The surface that this nanobody covers on its target, a clostridial Stage 0 sporulation protein A homolog, runs from one helix across a short loop and strand to the face of a second, longer helix. It mixes nonpolar side chains with charged groups and exposed backbone.

Target sequence: MERCKVMVVDDQLWVRTMLLEALSSSGYLTFGVSNGKDALKMVHQEKPDIALIDMTIPGIDGFTLLAHLKKEKPDVAAIFMSGSSDMEYIDRARREGASGFLVKPFDMEELKSVLEELSTTLDLASRGEDRWEKDSGMGPMIS

Starting nanobody: QVQLQESGGGLVQAGGSLRLSCAASGNTYSISAMGWYRQAPGKEREFVAAIIWDGRANYADSVKGRFTISRDNAKNTVYLQMNSLKPEDTAVYYCASMSGRYWGQGTQVTVSS

A model of the two together, with the target as the first chain:
């Protein structure tokens, strides 16, 4: 359970609480902040592996926040949460170094999938072993 | 919601090269990491390589230094460049999202000695 630490950046208390509960239930070590200033302080202190960032937090543009977070922890993997599915906006997130993107509204299955992809791939890189479970039910073999 | 389609498989002599492609369509922004698995006849499916939306990659020890995974996020396509191929690389290669949620149908790679 301590392999992956997720910081949630969202100014809406209800949303942040729900995300923290869902992530904790899925086995992540997780904490939340409500603004960019606290996000920068906590990335320095806690060194999260993943930052889940609401793009509409007041007072700072989410791309600017990501740039600052990476100065503190260059390998942090950022997932943006946005109400916009505009492909130019998504393309900008990619160019600015995001590791994932979620369009609101998203369900918990979508959130878990994005996080599992990142945590699994990052874990493989850090360990040098194939940790993929042979009996994980990885899709159909033949169509 | 998302479909994955592999291409680029074929027959090649040992020491040769192939490039596999995996095109993703649908809500592709929901995939933060994609990769390749392979399965030889009578063997279990094994991990080959993976890449994150941000460009970071990981490889199985058996292919390090010979295979390179890369991505074109604008085209939603992931590539596997396979160099210095060996007969033991013969397998069906599958593209997948790294959560295991989405899989392609596979492309055959055959390396003859």
């Amino acid at each position: 359970m301590e392999r992956c630490k997720v910081m949630v950046v969202d100014d809406q208390l209800w949303v942040r609480t729900m995300l923290l509960e869902a992530l904790s239930s899925s086995g992540y070590l997780t904490f939340g902040v409500s603004n960019g200033k606290d996000a920068l302080k906590m990335v320095h202190q806690e060194k999260p592996d993943i930052a889940l960032i609401d793009m509409t937090i007041p007072g700072i543009d989410g791309f600017t926040l990501l740039a600052h977070l990476k100065k503190e922890k260059p390998d942090v993997a950022a997932i943006f949460m946005s109400g916009s599915s505009d492909m130019e906006y998504i393309d900008r997130a990619r160019r600015e170094g995001a590791s994932g993107f979620l369009v609101k509204p998203f369900d918990m299955e979508e959130l878990k999938s994005v996080l599992e992809e990142l945590s699994t791939t990052l874990d493989l890189a850090s360990r040098g072993e194939d940790r993929w479970e042979k009996d994980s039910g990885m899709g159909p073999m033949i169509s | 919601q998302v479909q994955l389609q592999e291409s680029g498989g074929g027959l090649v002599q040992a020491g040769g090269s192939l490039r596999l492609s995996c095109a993703a369509s649908g809500n592709t922004y929901s995939i933060s990491a994609m990769g390749w698995y392979r399965q030889a006849p009578g063997k279990e499916r094994e991990f080959v390589a993976a890449i994150i939306w941000d460009g970071r990659a990981n490889y199985a020890d058996s292919v390090k230094g010979r295979f390179t995974i890369s991505r074109d996020n604008a085209k939603n396509t992931v590539y596997l460049q396979m160099n210095s191929l060996k007969p033991e690389d013969t397998a069906v290669y599958y593209c997948a999202s790294m959560s295991g949620r989405y899989w392609g149908q596979g492309t055959q790679v055959t390396v003859s000695s």

All complexes here are computer models, and the binding outcomes drawn from them are predictions rather than measurements. Numbering is sequential along each chain and follows no antibody scheme. Each mutant is compared with the parent sequence, meaning the best design up to that point, and every edit is in the binder.

At the start, the binder's CDR1 reaches from target I90 and V103 to target E117 and L118. CDR2 lies against the target segment A98 to F101 and the helices on either side, while CDR3 meets target S113, E116 and E117. Both chains have a serine at position 99.

## Mutant 1: S32->R

In CDR1, S32->R replaces a serine that hydrogen-bonds to target E117 and the backbone of V114 and rests against L118. The edit is predicted to be very harmful. No reliable binding pose emerges, probably because arginine is too long for a site so close to the helix.

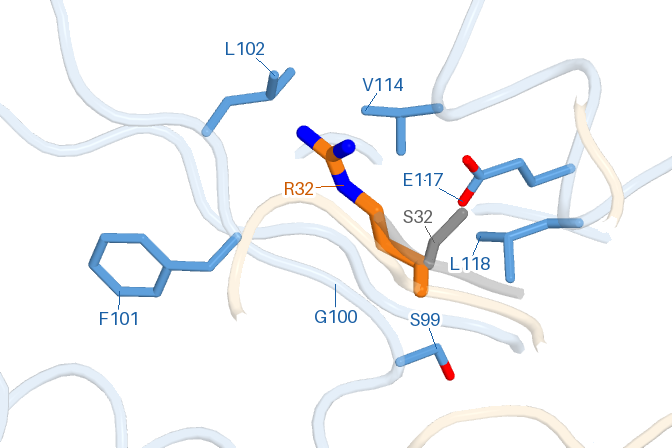
S32->R near target V114, E117 and L118, with the old side chain gray, the new one orange and target residues blue. The close-ups each come from a single predicted structure, whose polar contacts are dashed; the description keeps to bonds found in a majority of the models.

## Mutant 2: Y29->W/I31->N

Y29->W/I31->N alters two CDR1 residues: a tyrosine lying on target I90 and V103, and an isoleucine that only grazes target E117. The pair is computed to be unfavorable. Both new residues keep those contacts, but binder S99 loses its hydrogen bond to target E117. That loss may contribute, though it cannot be assigned to either edit.

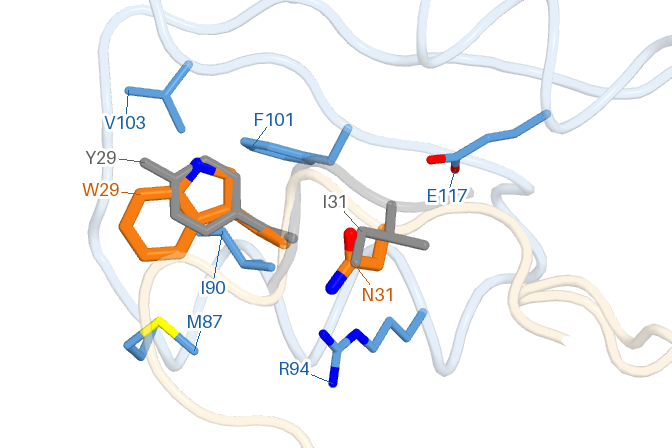
Y29->W/I31->N with target I90, V103 and E117.

## Mutant 3: A33->K

A33->K lengthens a CDR1 residue that sits against target E117 and hydrogen-bonds to it through the binder backbone. The result is computed to be strongly unfavorable, and the nanobody cannot be placed with confidence. Lysine could in principle pair with glutamate, but here it probably lacks the room.

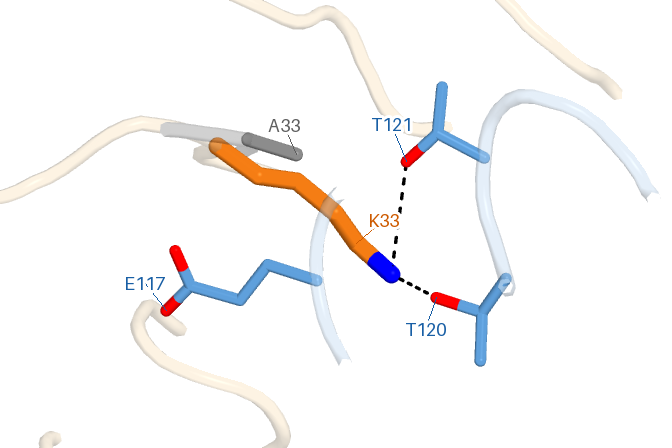
A33->K beside target E117, T120 and T121.

## Mutant 4: D54->G

D54->G removes a CDR2 side chain that touches and hydrogen-bonds to target S99. This is predicted to be highly harmful. The modelled complex becomes uncertain, plausibly because glycine gives up the polar contact and also loosens the loop.

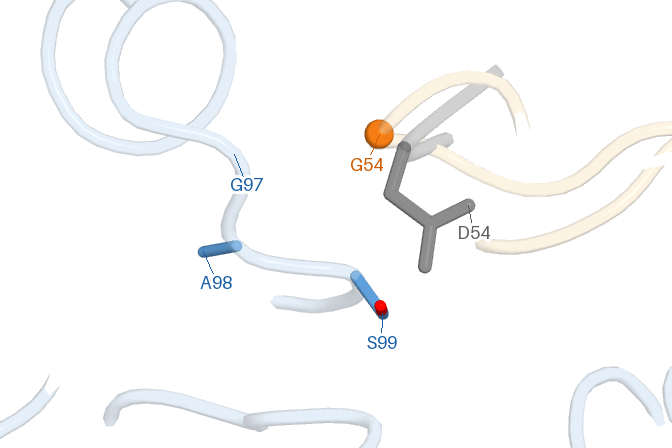
D54->G next to target G97, A98 and S99.

## Mutant 5: D54->S/R101->D

D54->S/R101->D shortens the same partner of target S99 and reverses the charge of a CDR3 arginine that brushes target E109, E110 and S113. Together the edits are computed to be strongly unfavorable, leaving no dependable pose. Serine may not reproduce the aspartate's hydrogen bond, and the new acid may be repelled by the glutamates, but the effects cannot be separated.

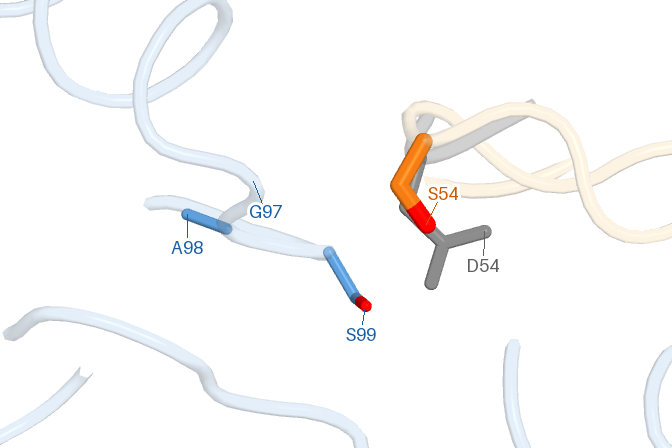
D54->S with the target loop G97 to S99.

## Mutant 6: I52->L/R56->I

In CDR2, I52->L/R56->I changes an isoleucine nestled among target S99, L118, T121 and L122, and an arginine that hydrogen-bonds to the backbone of target D75. The combination is predicted to be very harmful, and no well-defined complex results. Isoleucine cannot supply arginine's side-chain hydrogen bond, and leucine branches differently from the residue it replaces; either could be responsible.

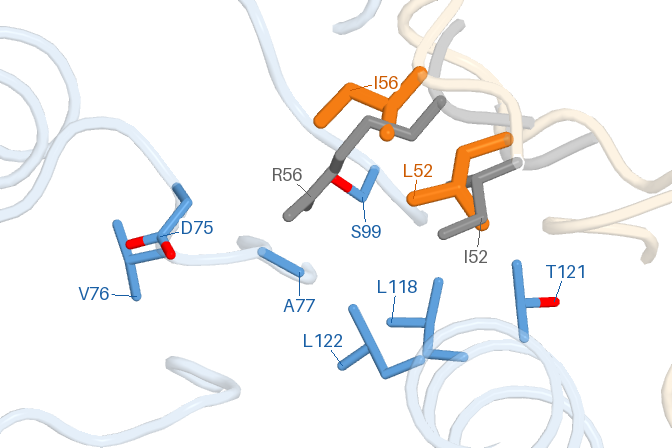
I52->L/R56->I among target D75, S99, L118, T121 and L122.

## Mutant 7: S32->A

S32->A takes the hydroxyl off the serine that hydrogen-bonds to target V114 and E117. The edit is predicted to be helpful, and this mutant becomes the parent sequence. Alanine loses the side-chain hydrogen bonds but retains the backbone bond to target E117 and the contact with L118. A small nonpolar group may suit this site because burying a hydroxyl can cost more than its hydrogen bonds repay.

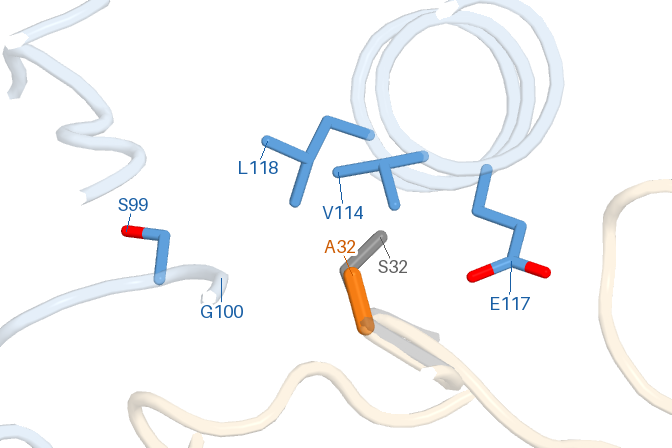
S32->A facing target V114, E117 and L118.

## Mutant 8: A50->F

A50->F puts an aromatic ring at a CDR2 position that has only glancing contact with target T121. It is computed to be strongly unfavorable. The ring engages T121 no better, and nearby packing changes: binder I52 and D54 ease off target S99, and binder S99 off target S113, while binder R56 and M98 settle onto target D75 and T120. The added bulk seems to disturb its neighbors.

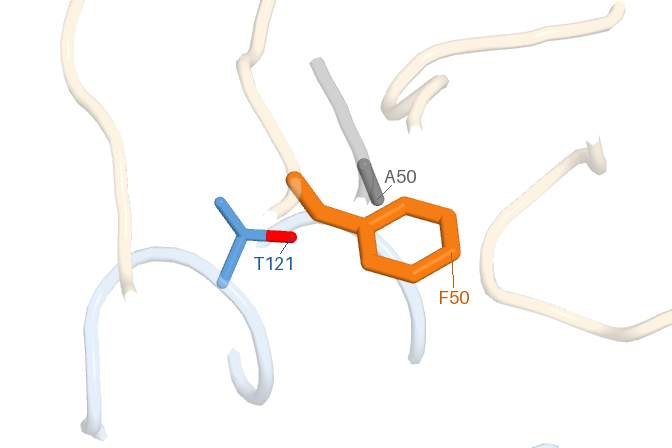
A50->F opposite target T121.

## Mutant 9: A57->T/N58->E

A57->T/N58->E changes a CDR2 alanine with no persistent target contact and an asparagine that, in the parent sequence, hydrogen-bonds to the backbone of target T121. The pair is computed to be favorable, and both edits are carried forward. Binder T57 remains clear of the target, E58 rests on target A125, and binder I52 loses contact with target L122. These contacts do not explain the gain or show which edit provides it.

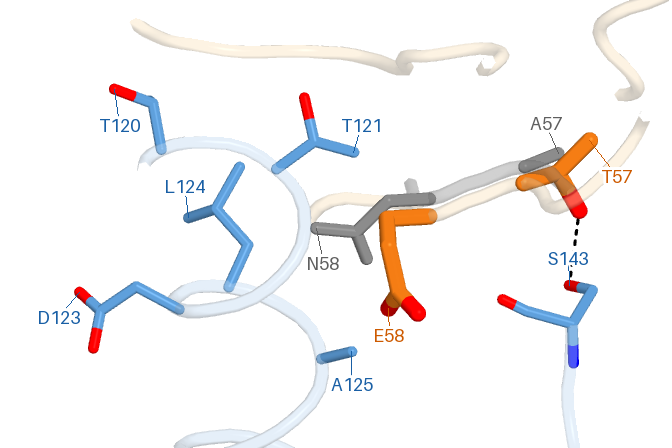
A57->T/N58->E near target T121, L124 and A125.

## Mutant 10: A33->N/E58->S

A33->N/E58->S enlarges the alanine against target E117 and shortens the glutamate on target A125. The edits are predicted to be very harmful, with no trustworthy pose to inspect. Crowding at binder position 33 would agree with the lysine result, although the serine may also contribute.

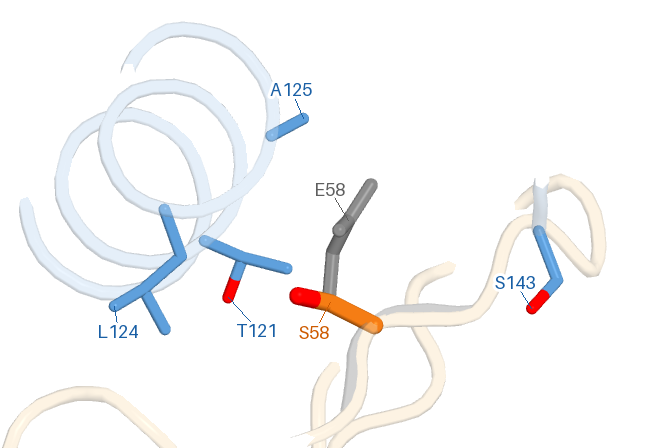
E58->S laid onto the earlier design's pose, with target T121, L124 and A125.

## Mutant 11: W53->Q

W53->Q replaces the CDR2 tryptophan lodged between target I90, A93 and R94 and the target segment A98 to F101. The change is computed to be strongly unfavorable. Glutamine hydrogen-bonds to target R94 but packs only against that residue and target S99, and binder R56 now lies near the similarly charged target K70. A polar contact apparently cannot make up for the broad indole surface.

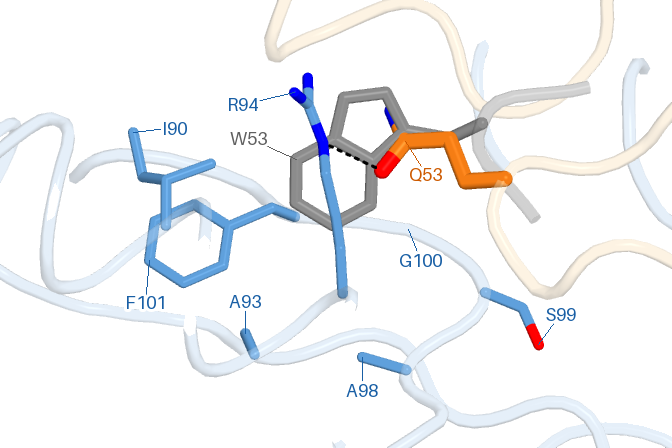
W53->Q amid target I90, A93, R94 and A98 to F101.

## Mutant 12: E58->V

E58->V exchanges the glutamate on target A125 for a compact nonpolar residue. Predicted to be helpful, the edit joins the parent sequence. Valine touches both L124 and A125 of the target, although binder A33 loses its backbone hydrogen bond to target E117. The likely benefit is that a hydrophobic patch on the helix now meets a hydrophobic partner instead of a charge.

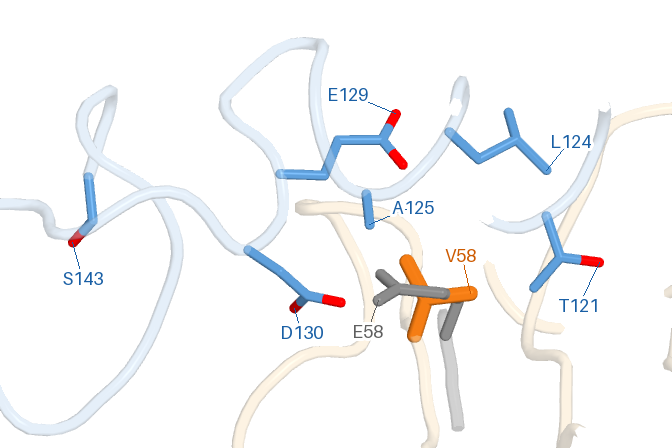
E58->V beside target T121, L124 and A125.

## Mutant 13: A32->H/S99->H

A32->H/S99->H replaces the alanine against target E117 and L118 and the CDR3 serine that touches target S113 and E116 and hydrogen-bonds to E117. This pair is computed to be strongly unfavorable. Binder H32 makes hydrogen bonds to target E117 and the F101 backbone, and binder R101 gains a salt bridge to target E116. However, H32 leaves target L118, H99 lacks the serine's hydrogen bond, and binder Y29 loses target I90 and V103. The new polar contacts seem not to offset the lost packing, though neither edit is isolated.

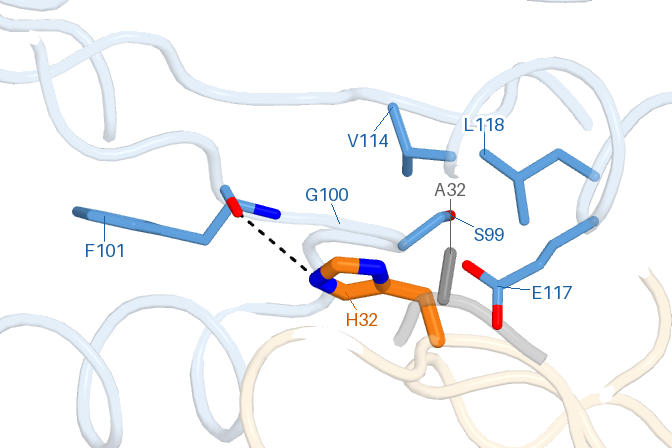
A32->H with target G100, F101, V114, E117 and L118.

## Mutant 14: V58->W

V58->W greatly enlarges the residue lying on target L124 and A125. The edit is predicted to be highly harmful. Tryptophan keeps target A125 and reaches T121 and L122, but gives up L124. Since both side chains are hydrophobic, size and shape probably account for the difference.

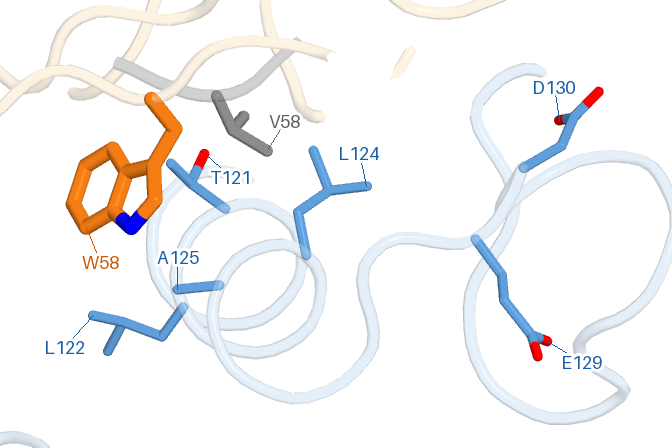
V58->W along target T121, L122, L124 and A125.

## Mutant 15: Y59->H/S99->K

Y59->H/S99->K changes a CDR2 tyrosine with no lasting target contact and the CDR3 serine against target S113, E116 and E117. The outcome is computed to be unfavorable. Binder H59 stays off the target, while K99 lies on target E116 and T120 without the hydrogen bond to E117. The pose shifts, adding some contacts but parting binder A32 from target L118. Lysine may be too long despite its acidic surroundings, although the histidine could also matter.

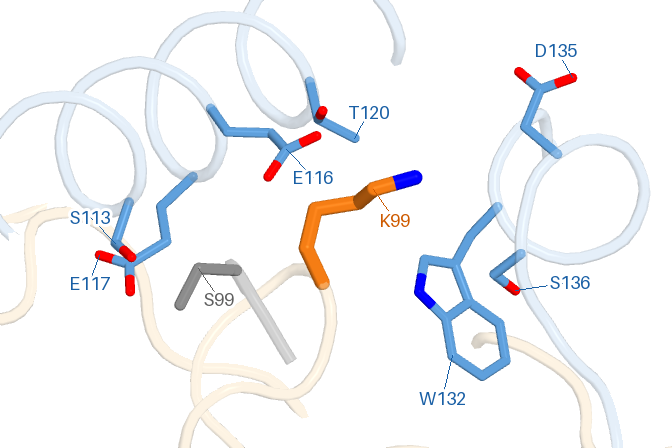
S99->K near target S113, E116, E117 and T120.

## Mutant 16: T57->L

T57->L alters a CDR2 threonine that makes no consistent contact with the target. It is predicted to be harmless but no improvement, so threonine stays. Leucine touches target E133, K134 and D135, with a backbone-to-backbone hydrogen bond to E133. This stretch near the target's C terminus may be too mobile for such contacts to add much.

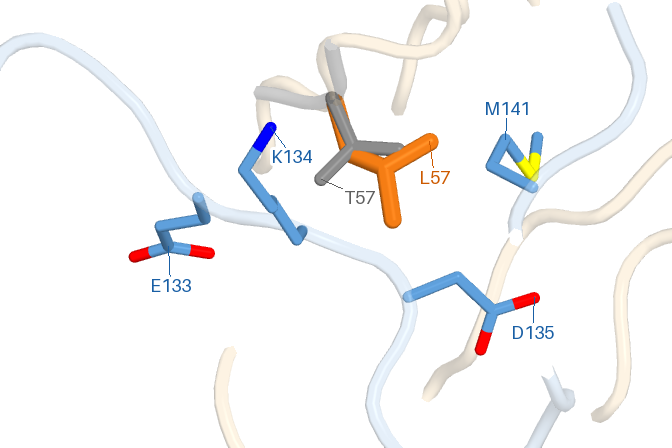
T57->L with target E133, K134 and D135.

## Mutant 17: Y29->V

Y29->V shrinks the CDR1 residue on target I90 and V103. The edit is computed to be neutral and is not retained. Valine keeps target I90 and trades V103 for F101, suggesting that this nonpolar patch accepts more than one shape and does not require an aromatic ring.

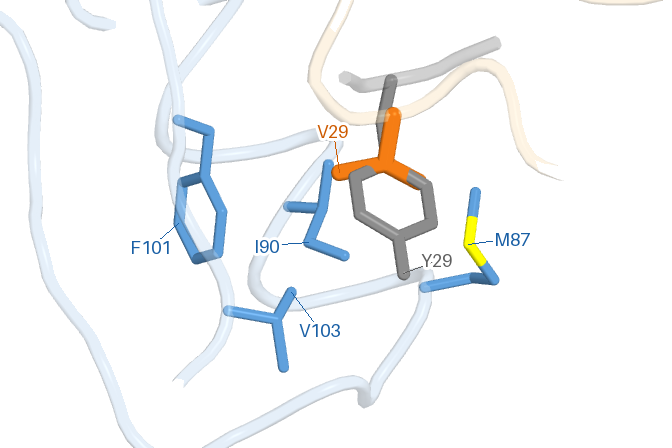
Y29->V over target I90, F101 and V103.

## Mutant 18: R56->Y/S97->Y

R56->Y/S97->Y replaces the arginine bonded to the backbone of target D75 and a CDR3 serine that skims target E117. The two edits are predicted to be very harmful. Binder Y56 finds no stable contact, while Y97 presses on target E117, which loses its hydrogen bond to binder S99 and regains one to binder A33. Loss of the D75 bond or crowding at E117 could explain the result.

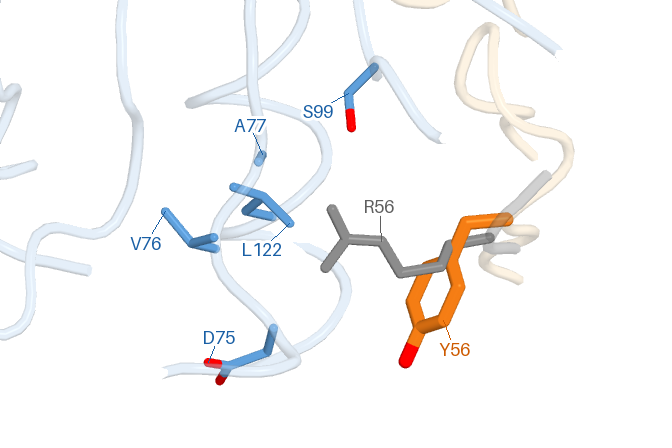
R56->Y near target D75, V76 and A77.

## The resulting design

The best design overall is mutant 12, which carries S32->A/A57->T/N58->V relative to the start. It is computed to be far more favorable than the starting nanobody, and its interface is modelled with confidence.

Final sequence: QVQLQESGGGLVQAGGSLRLSCAASGNTYSIAAMGWYRQAPGKEREFVAAIIWDGRTVYADSVKGRFTISRDNAKNTVYLQMNSLKPEDTAVYYCASMSGRYWGQGTQVTVSS

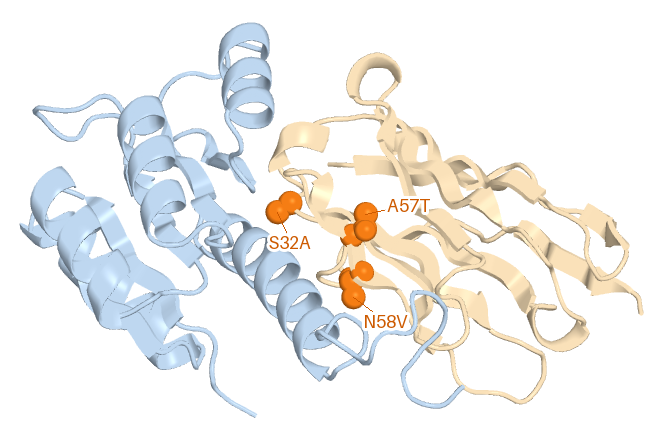
The whole final complex, with the target pale blue, the binder pale orange and the side chains changed by S32->A/A57->T/N58->V as orange spheres.

The predictions favor an interface built around CDR2. Binder W53 supplies a broad aromatic surface between the target's I90 helix and its A98 to F101 segment, and D54 supplies a hydrogen bond to target S99. Binder position 58 does best with a compact hydrophobic residue against target L124 and A125. Keeping binder I52 on target L118 and T121, and R56 on the backbone of target D75, also appears preferable, though the evidence comes only from paired edits.

Around target E117, the predictions favor small binder residues: alanine at 32 and 33 and, less certainly, serine at 99. Binder position 29 accepts tyrosine or valine, and position 57 accepts threonine or leucine. The changes to avoid, according to the models, are bulky side chains at binder positions 32, 33, 50 and 58, removal of the aspartate at 54, and new polar contacts made at the expense of close nonpolar packing.